User: The target is a 4Fe-4S dicluster protein from Rikenellaceae.

Target sequence: MVKFGFTTRKDSMIMLDKADLSLRRTLISEYPEYQLCINCGACSAVCTAAQLTSFNIREVKLNIDRGQTVSLKNEIAKCMICGKCEMICPKNVSNRKIVLLINKHLQEQHG

Starting binder: GGGVEELIDVGIEILRKLAKIVENGSKEAAEKAKKILMEITEKVVDPALNALKQLEQQQQQQQQRRRLKKKLMKFFDQHDKVEAKIFKLLQQ

This is the structural model for those sequences.
Amino acid sequence: MVKFGFTTRKDSMIMLDKADLSLRRTLISEYPEYQLCINCGACSAVCTAAQLTSFNIREVKLNIDRGQTVSLKNEIAKCMICGKCEMICPKNVSNRKIVLLINKHLQEQHG
Amino acid sequence: GGGVEELIDVGIEILRKLAKIVENGSKEAAEKAKKILMEITEKVVDPALNALKQLEQQQQQQQQRRRLKKKLMKFFDQHDKVEAKIFKLLQQ
């Protein structure tokens, strides 16, 4: 059962202070097409991992845009980089490239 | 045909064999299969998607584009089967 206390906007501001937009900046620098995503969800709709697990590439990108990267490593490990999402993306954004760059960057941060 | 269609066909056969390996496999086999799956997929899907993008910009090549897309969809169908088996084993 989740706690029923409402968290004030102060908690939201504290979470923003922990937001880490450096990953987003790195992704855009290395793959400018990251910004072409229109958040339509077509990628998540065809994604087999999203049908079988909690993984959702649209949500991953939204969380990166908000600087919320705490669970990121565990979630992207569920992507097997098949590329089906890239084939159907109306903006030809490669989520495979994005996931690979995230993995590379997270490894360098823990190194 | 060109080399990309043959690459897809070879990739499908490798995925079919990988599916058999993980069907009755352990978690260790599933982890190894996941690494192999991702390597094969990168080597097949990158050139296949690049070829599709070039064919989409060449209106007179629509039959070749449709054929390549159908082969790539068959690859994805086999990939889905392997992926599902891997997730089943890793989440036990």
């Amino acid at each position: 059962m989740v706690k029923f206390g409402f968290t004030t906007r102060k908690d939201s501001m504290i979470m923003l202070d922990k937001a880490d937009l450096s990953l987003r900046r790195t992704l855009i620098s290395e793959y400018p097409e990251y910004q072409l995503c229109i958040n339509c969800g077509a990628c998540s709709a065809v994604c087999t991992a999203a049908q079988l697990t909690s993984f959702n590439i649209r949500e991953v990108k939204l969380n990166i845009d908000r600087g919320q990267t705490v669970s990121l490593k565990n979630e992207i490990a569920k992507c097997m980089i098949c590329g089906k999402c890239e084939m159907i993306c109306p903006k030809n954004v490669s989520n495979r490239k994005i996931v690979l760059l995230i993995n590379k960057h997270l490894q360098e941060q823990h190194g | 045909g060109g080399g990309v269609e043959e690459l897809i066909d070879v990739g499908i056969e490798i995925l079919r064999k990988l599916a058999k390996i993980v069907e009755n496999g352990s978690k260790e086999a599933a982890e190894k299969a996941k690494k192999i799956l991702m390597e094969i997929t990168e080597k097949v899907v990158d050139p296949a998607l690049n070829a599709l993008k070039q064919l989409e910009q060449q209106q007179q090549q629509q039959q070749q584009r449709r054929r390549l897309k159908k082969k790539l969809m068959k690859f994805f169908d086999q990939h889905d089967k392997v992926e599902a088996k891997i997730f089943k084993l890793l989440q036990q």

Reply: All structures and binding changes here are computed predictions, not measurements.

User: Does K34L+E42R+D46E improve predicted binding? Binder K34 hydrogen-bonds to the target's A77 backbone and touches its M80, while E42 grazes target R96 and D46 forms a salt bridge with it.

Reply: No, predicted binding is much worse, with no reliable placement of the binder. Leucine cannot make lysine's hydrogen bond, and arginine may repel target R96.

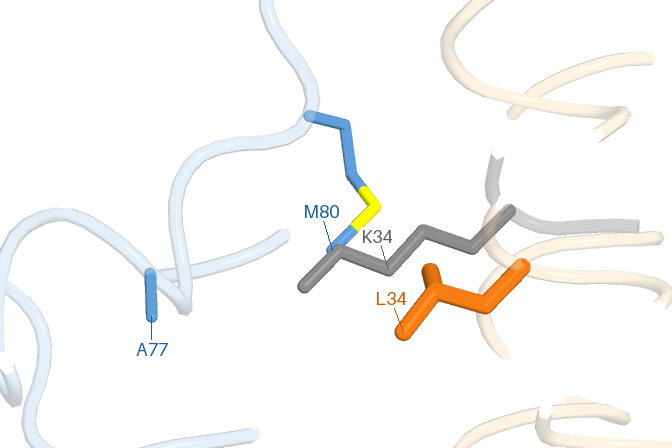
K34L near target A77 and M80, with the old side chain gray, the new one orange and target residues blue. These views use one predicted model apiece and draw its polar contacts as dashes; only those that persist from model to model count as bonds in the text.

User: Is predicted binding preserved in K34S+F76I+F87V? Besides K34, this changes F76, which covers target C82, G83, K84 and M87, and F87, which meets target A49, L52, T53, K78 and M80.

Reply: No, it is predicted to fall sharply. The pose is uncertain, but smaller side chains plausibly underfill both patches.

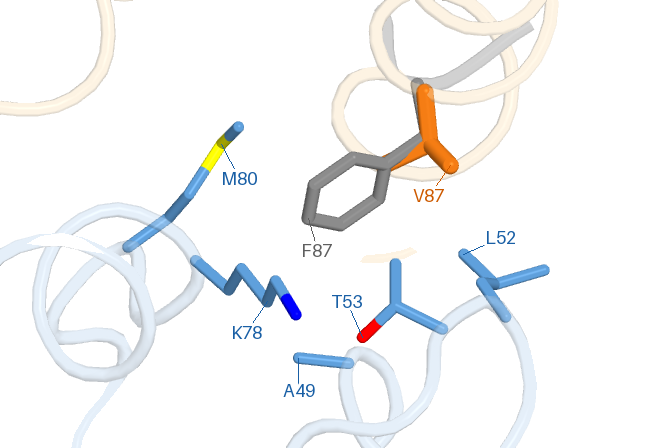
F87V among target A49, L52, T53, K78 and M80.

User: With K34Y+K69M+L72V, does modelled binding go down? K69 and L72 only brush target M87.

Reply: Yes, it drops steeply in the model, leaving no dependable pose. Losing K34's bond to target A77 may contribute.

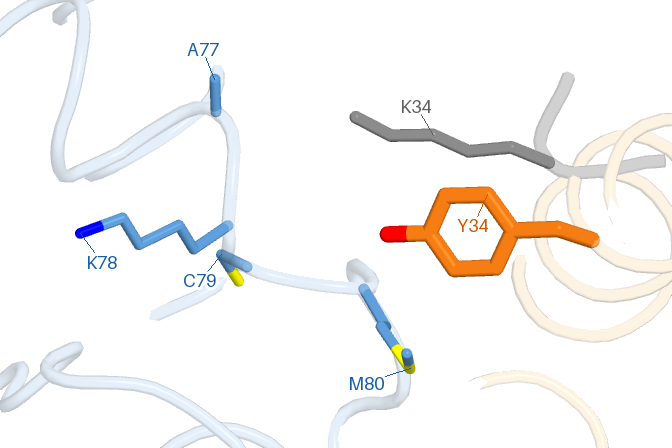
K34Y beside target A77 through M80.

User: Is I86N+Q91Y expected to stick better? I86 rests on target M80, and Q91 skims target L52 and T53.

Reply: No, expected binding is far weaker, and no convincing complex emerges. Polar asparagine is probably a poor partner for the greasy target M80.

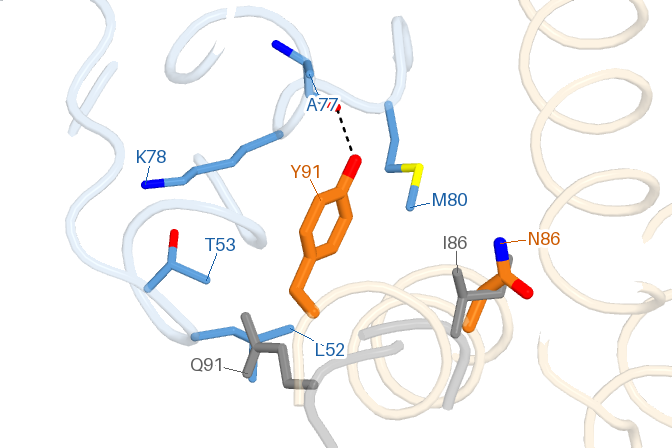
Q91Y and I86N near target L52, T53 and M80.

User: Does predicted binding hold up in L49F+F76W? L49 touches target E86 and M87, next to the patch under F76.

Reply: It is predicted to improve, and this mutant becomes the parent sequence. F49 also reaches target G83, and W76 adds a hydrogen bond to the target's C82 backbone. Larger rings and the indole NH probably outweigh the lost salt bridge between binder K53 and target E86.

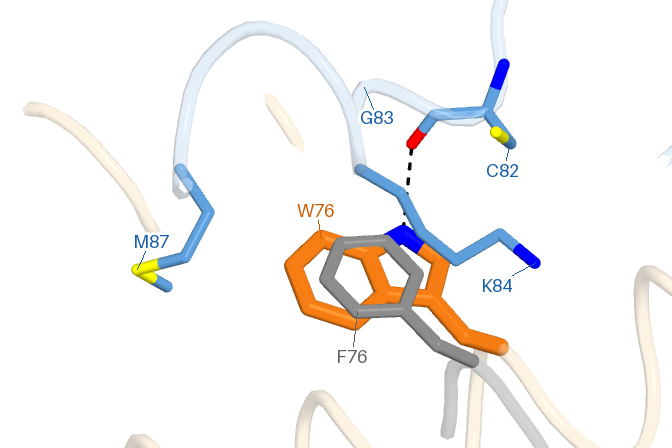
F76W against target C82, G83, K84 and M87.

User: If I introduce F49Q+E83F, does computed binding fall? F49 covers target G83, E86 and M87, and E83 lies against target T48 and M80.

Reply: Yes, computed binding falls a long way. Q49 hydrogen-bonds to the target's G83 backbone but leaves M87, while F83 adds target A49 and L52. The lost ring at 49 may be responsible, though K34 also loses its backbone bond.

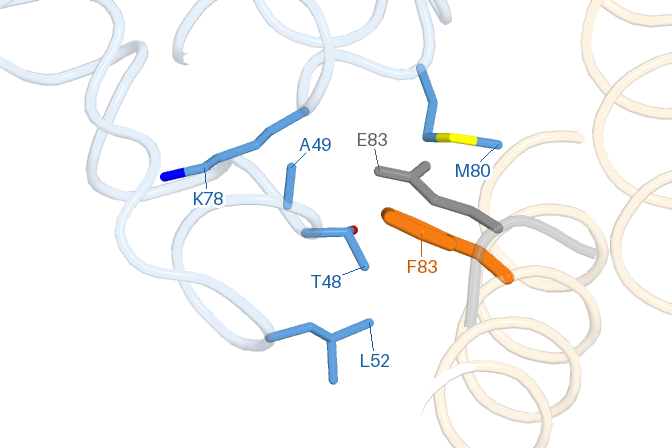
E83F among target T48, A49, L52 and M80.

User: Does K34M+F49P+K69R strengthen predicted binding? K34 holds target A77, and both F49 and K69 contact target M87.

Reply: No, predicted binding is much poorer, without a trustworthy pose. Proline may distort the binder's second helix, and methionine lacks lysine's amine.

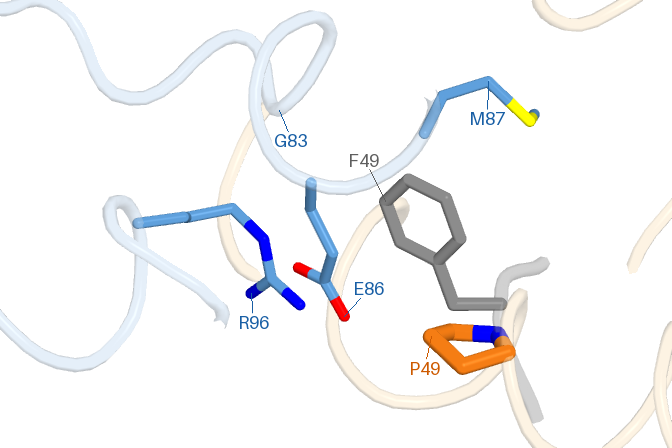
F49P, overlaid on the parent sequence's pose, near target G83, E86 and M87.

User: Is modelled binding maintained in D46E+H79N+A84Q? D46 pairs with target R96, H79 bonds to the target's M80 backbone and touches its C82, and A84 grazes target L52.

Reply: No, modelled binding is reduced. E46 keeps the salt bridge and Q84 meets target L52, but N79 loses target M80 and hardly reaches C82. Asparagine may be too small to stand in for the ring.

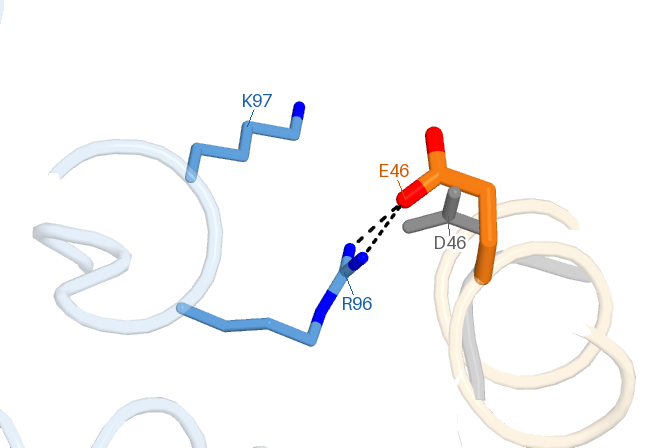
D46E beside target R96 and K97.

User: Would D46E+E83M+F87Y lower predicted binding? D46 pairs with target R96, E83 touches target T48 and M80, and F87 spans the patch around target K78.

Reply: No, predicted binding rises, making this the parent sequence. Y87 hydrogen-bonds to the target's K78 backbone, M83 adds target A49, and E46 lies along target R96, still paired. The added hydroxyl and nonpolar packing may both help, but their effects cannot be separated.

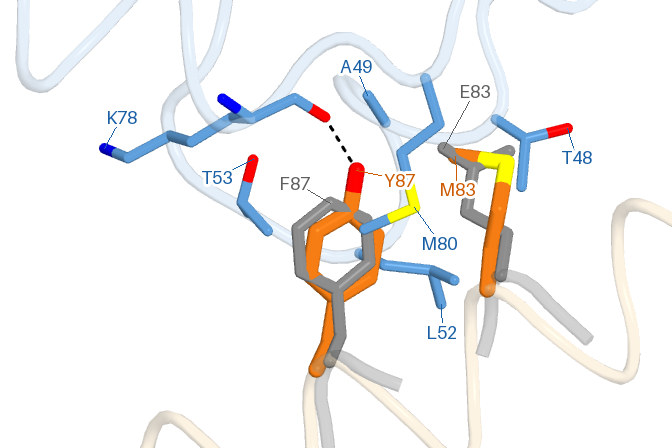
F87Y and E83M near target T48, A49, K78 and M80.

User: Is E46Y+L72A+Y87L expected to bind more tightly? E46 and Y87 make those contacts with target R96 and K78, and L72 skims target M87.

Reply: No, expected binding is far worse, and the binder's placement is unresolved. Removing both the acid and the ring at 87 is a plausible cause.

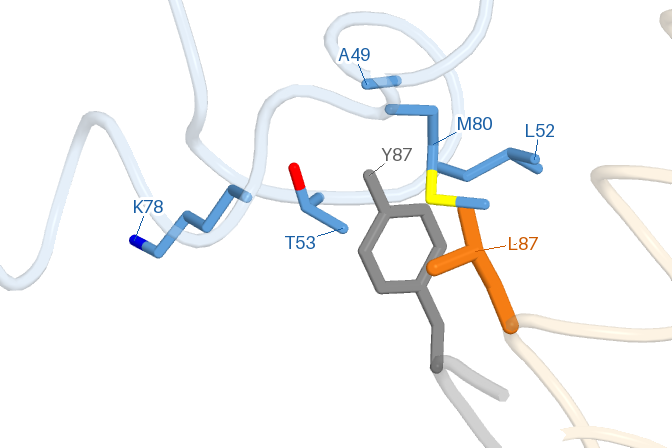
Y87L among target A49, L52, T53, K78 and M80.

User: Does K34E+A84Q preserve predicted binding? K34 contacts target A77 and M80, while A84 just reaches target L52.

Reply: No, it is predicted to weaken greatly. Q84 settles against target L52, and E34 keeps target M80 but loses the A77 bond. That probably matters, since a carboxylate cannot donate to a backbone carbonyl.

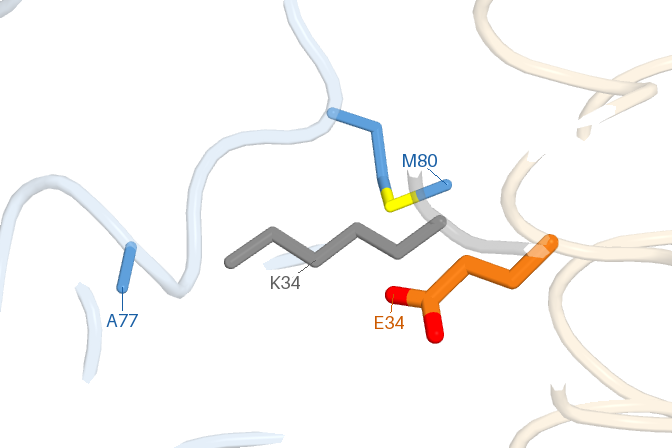
K34E beside target A77 and M80.

User: With K34M+E46D+W76H, does computed binding decline? The old residues engage target A77, R96 and C82, respectively.

Reply: Yes, computed binding declines sharply. D46 keeps its salt bridge and H76 its backbone bond, but M34 loses target A77 and H76 loses target G83. The missing amine and reduced packing are likely causes.

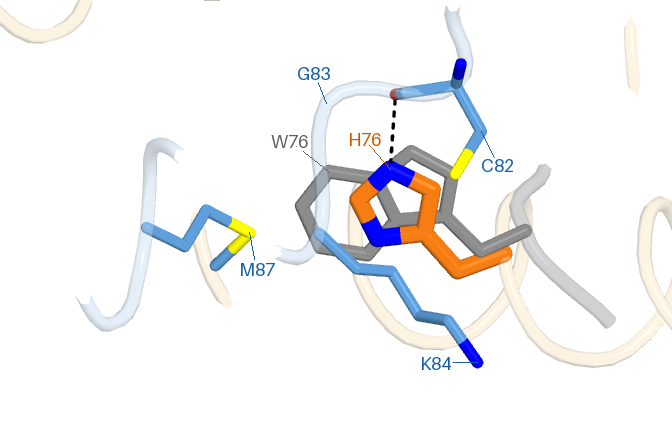
W76H against target C82, G83, K84 and M87.

User: Does E46N+F49W+L72I improve modelled binding? E46 pairs with target R96, F49 covers target G83, E86 and M87, and L72 brushes that methionine.

Reply: No, modelled binding is much worse. I72 gains packing with target M87, but N46 offers target R96 only a hydrogen bond, and W49 leaves target G83. Binder W76 and H79 lose their backbone bonds, perhaps because the bulkier ring shifts the fit.

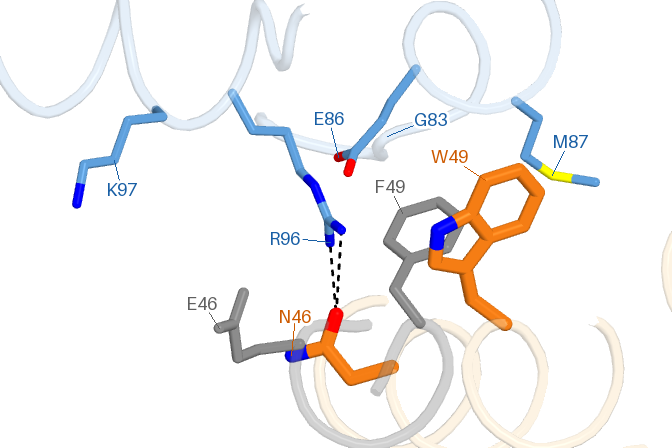
F49W and E46N near target G83, E86, M87 and R96.

User: Is predicted binding retained in A29E+M38F+A51R? M38 touches target M80 and I81, while neither alanine has a steady contact.

Reply: Retained and improved, the prediction says, so this becomes the parent sequence. F38 keeps both partners and reaches target L100. E29 and R51 make no steady contact, so the ring is the likeliest contributor, though it is not tested alone.

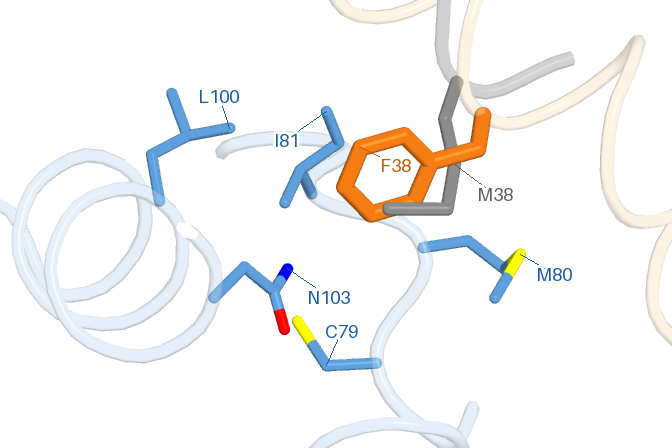
M38F near target M80, I81 and L100.

User: If I introduce F38M+E46D+W76F, does expected binding drop? These restore the starting residues at positions now contacting target L100, R96 and C82.

Reply: Yes, it is expected to drop. D46 still pairs with target R96, but M38 misses target L100 and F76 cannot bond to target C82, suggesting that those contacts are useful.

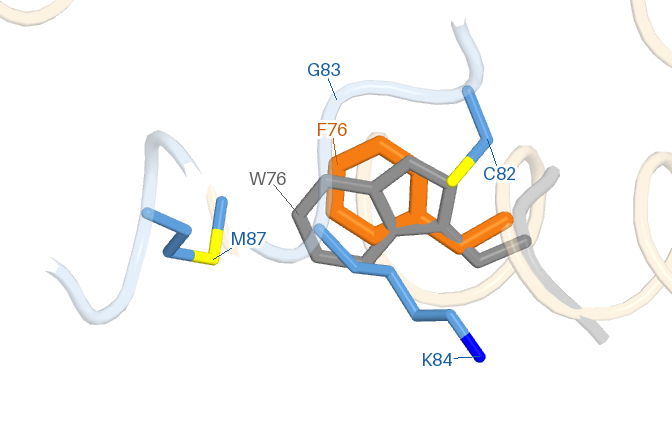
W76F against target C82, G83, K84 and M87.

User: Does F38M+W76F+D80E help predicted binding? Along with the same rings, it replaces D80, which hydrogen-bonds to target T48 and pairs with target K84.

Reply: No, predicted binding is far weaker. M38 again misses target L100, and F76 leaves target C82. E80 keeps the salt bridge but loses the hydrogen bond, so the shorter aspartate may fit better.

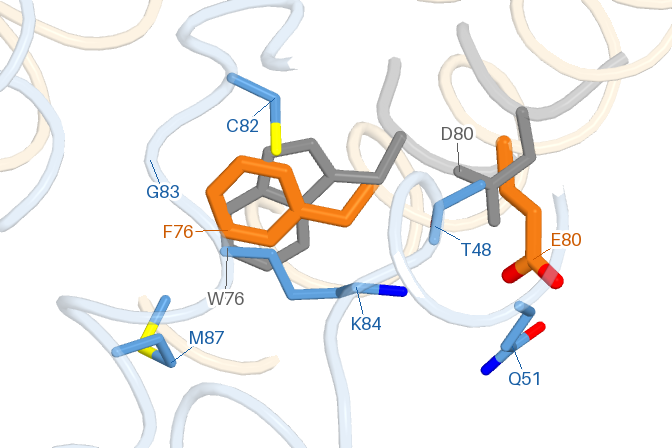
W76F and D80E near target T48, C82, K84 and M87.

User: Is modelled binding preserved in K34P+F49L? K34 contacts target A77 and M80, and F49 covers target G83, E86 and M87.

Reply: No, it is reduced in the model. P34 only grazes target M80, and both L49 and W76 lose target G83. The lost hydrogen bond and thinner packing probably share the blame.

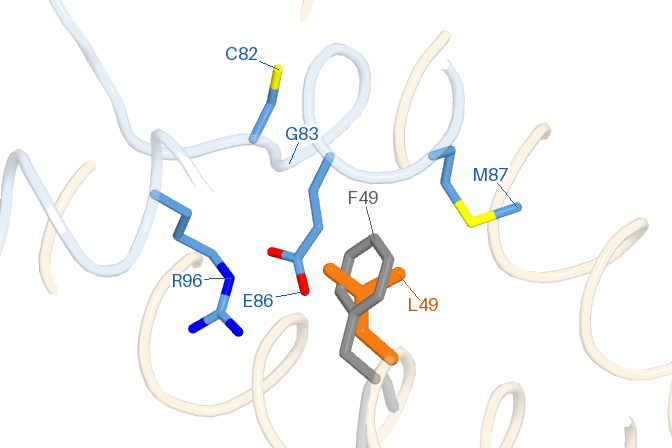
F49L near target G83, E86 and M87.

User: Which design comes out best, and what does this target want?

Reply: The best carries A29E+M38F+D46E+L49F+A51R+F76W+E83M+F87Y. It is predicted to bind far better than the start, with a confidently modelled interface.

Final binder: GGGVEELIDVGIEILRKLAKIVENGSKEEAEKAKKILFEITEKVVEPAFNRLKQLEQQQQQQQQRRRLKKKLMKFWDQHDKVMAKIYKLLQQ

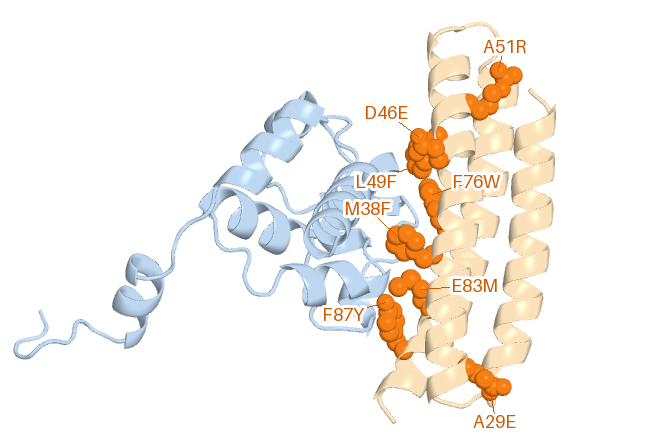
The final complex, with the target pale blue, the binder pale orange and side chains differing from the start as orange spheres.

The predictions favor a binder whose second and third helices cover the target's M80 to G83 loop and nearby helices with large side chains: phenylalanine at 38 and 49, and methionine at 83. They also favor hydrogen bonds from binder K34, W76, H79 and Y87 to the backbone of target A77, C82, M80 and K78, respectively. Acids suit the flanking positive charges, with E46 facing target R96 and D80 facing target K84 and T48.

Because replacements come in groups, each preference is an inference. Still, the predictions argue against replacing K34, shrinking the interface rings, enlarging F49 to tryptophan, neutralizing position 46, lengthening D80, making I86 polar or putting proline in the second helix.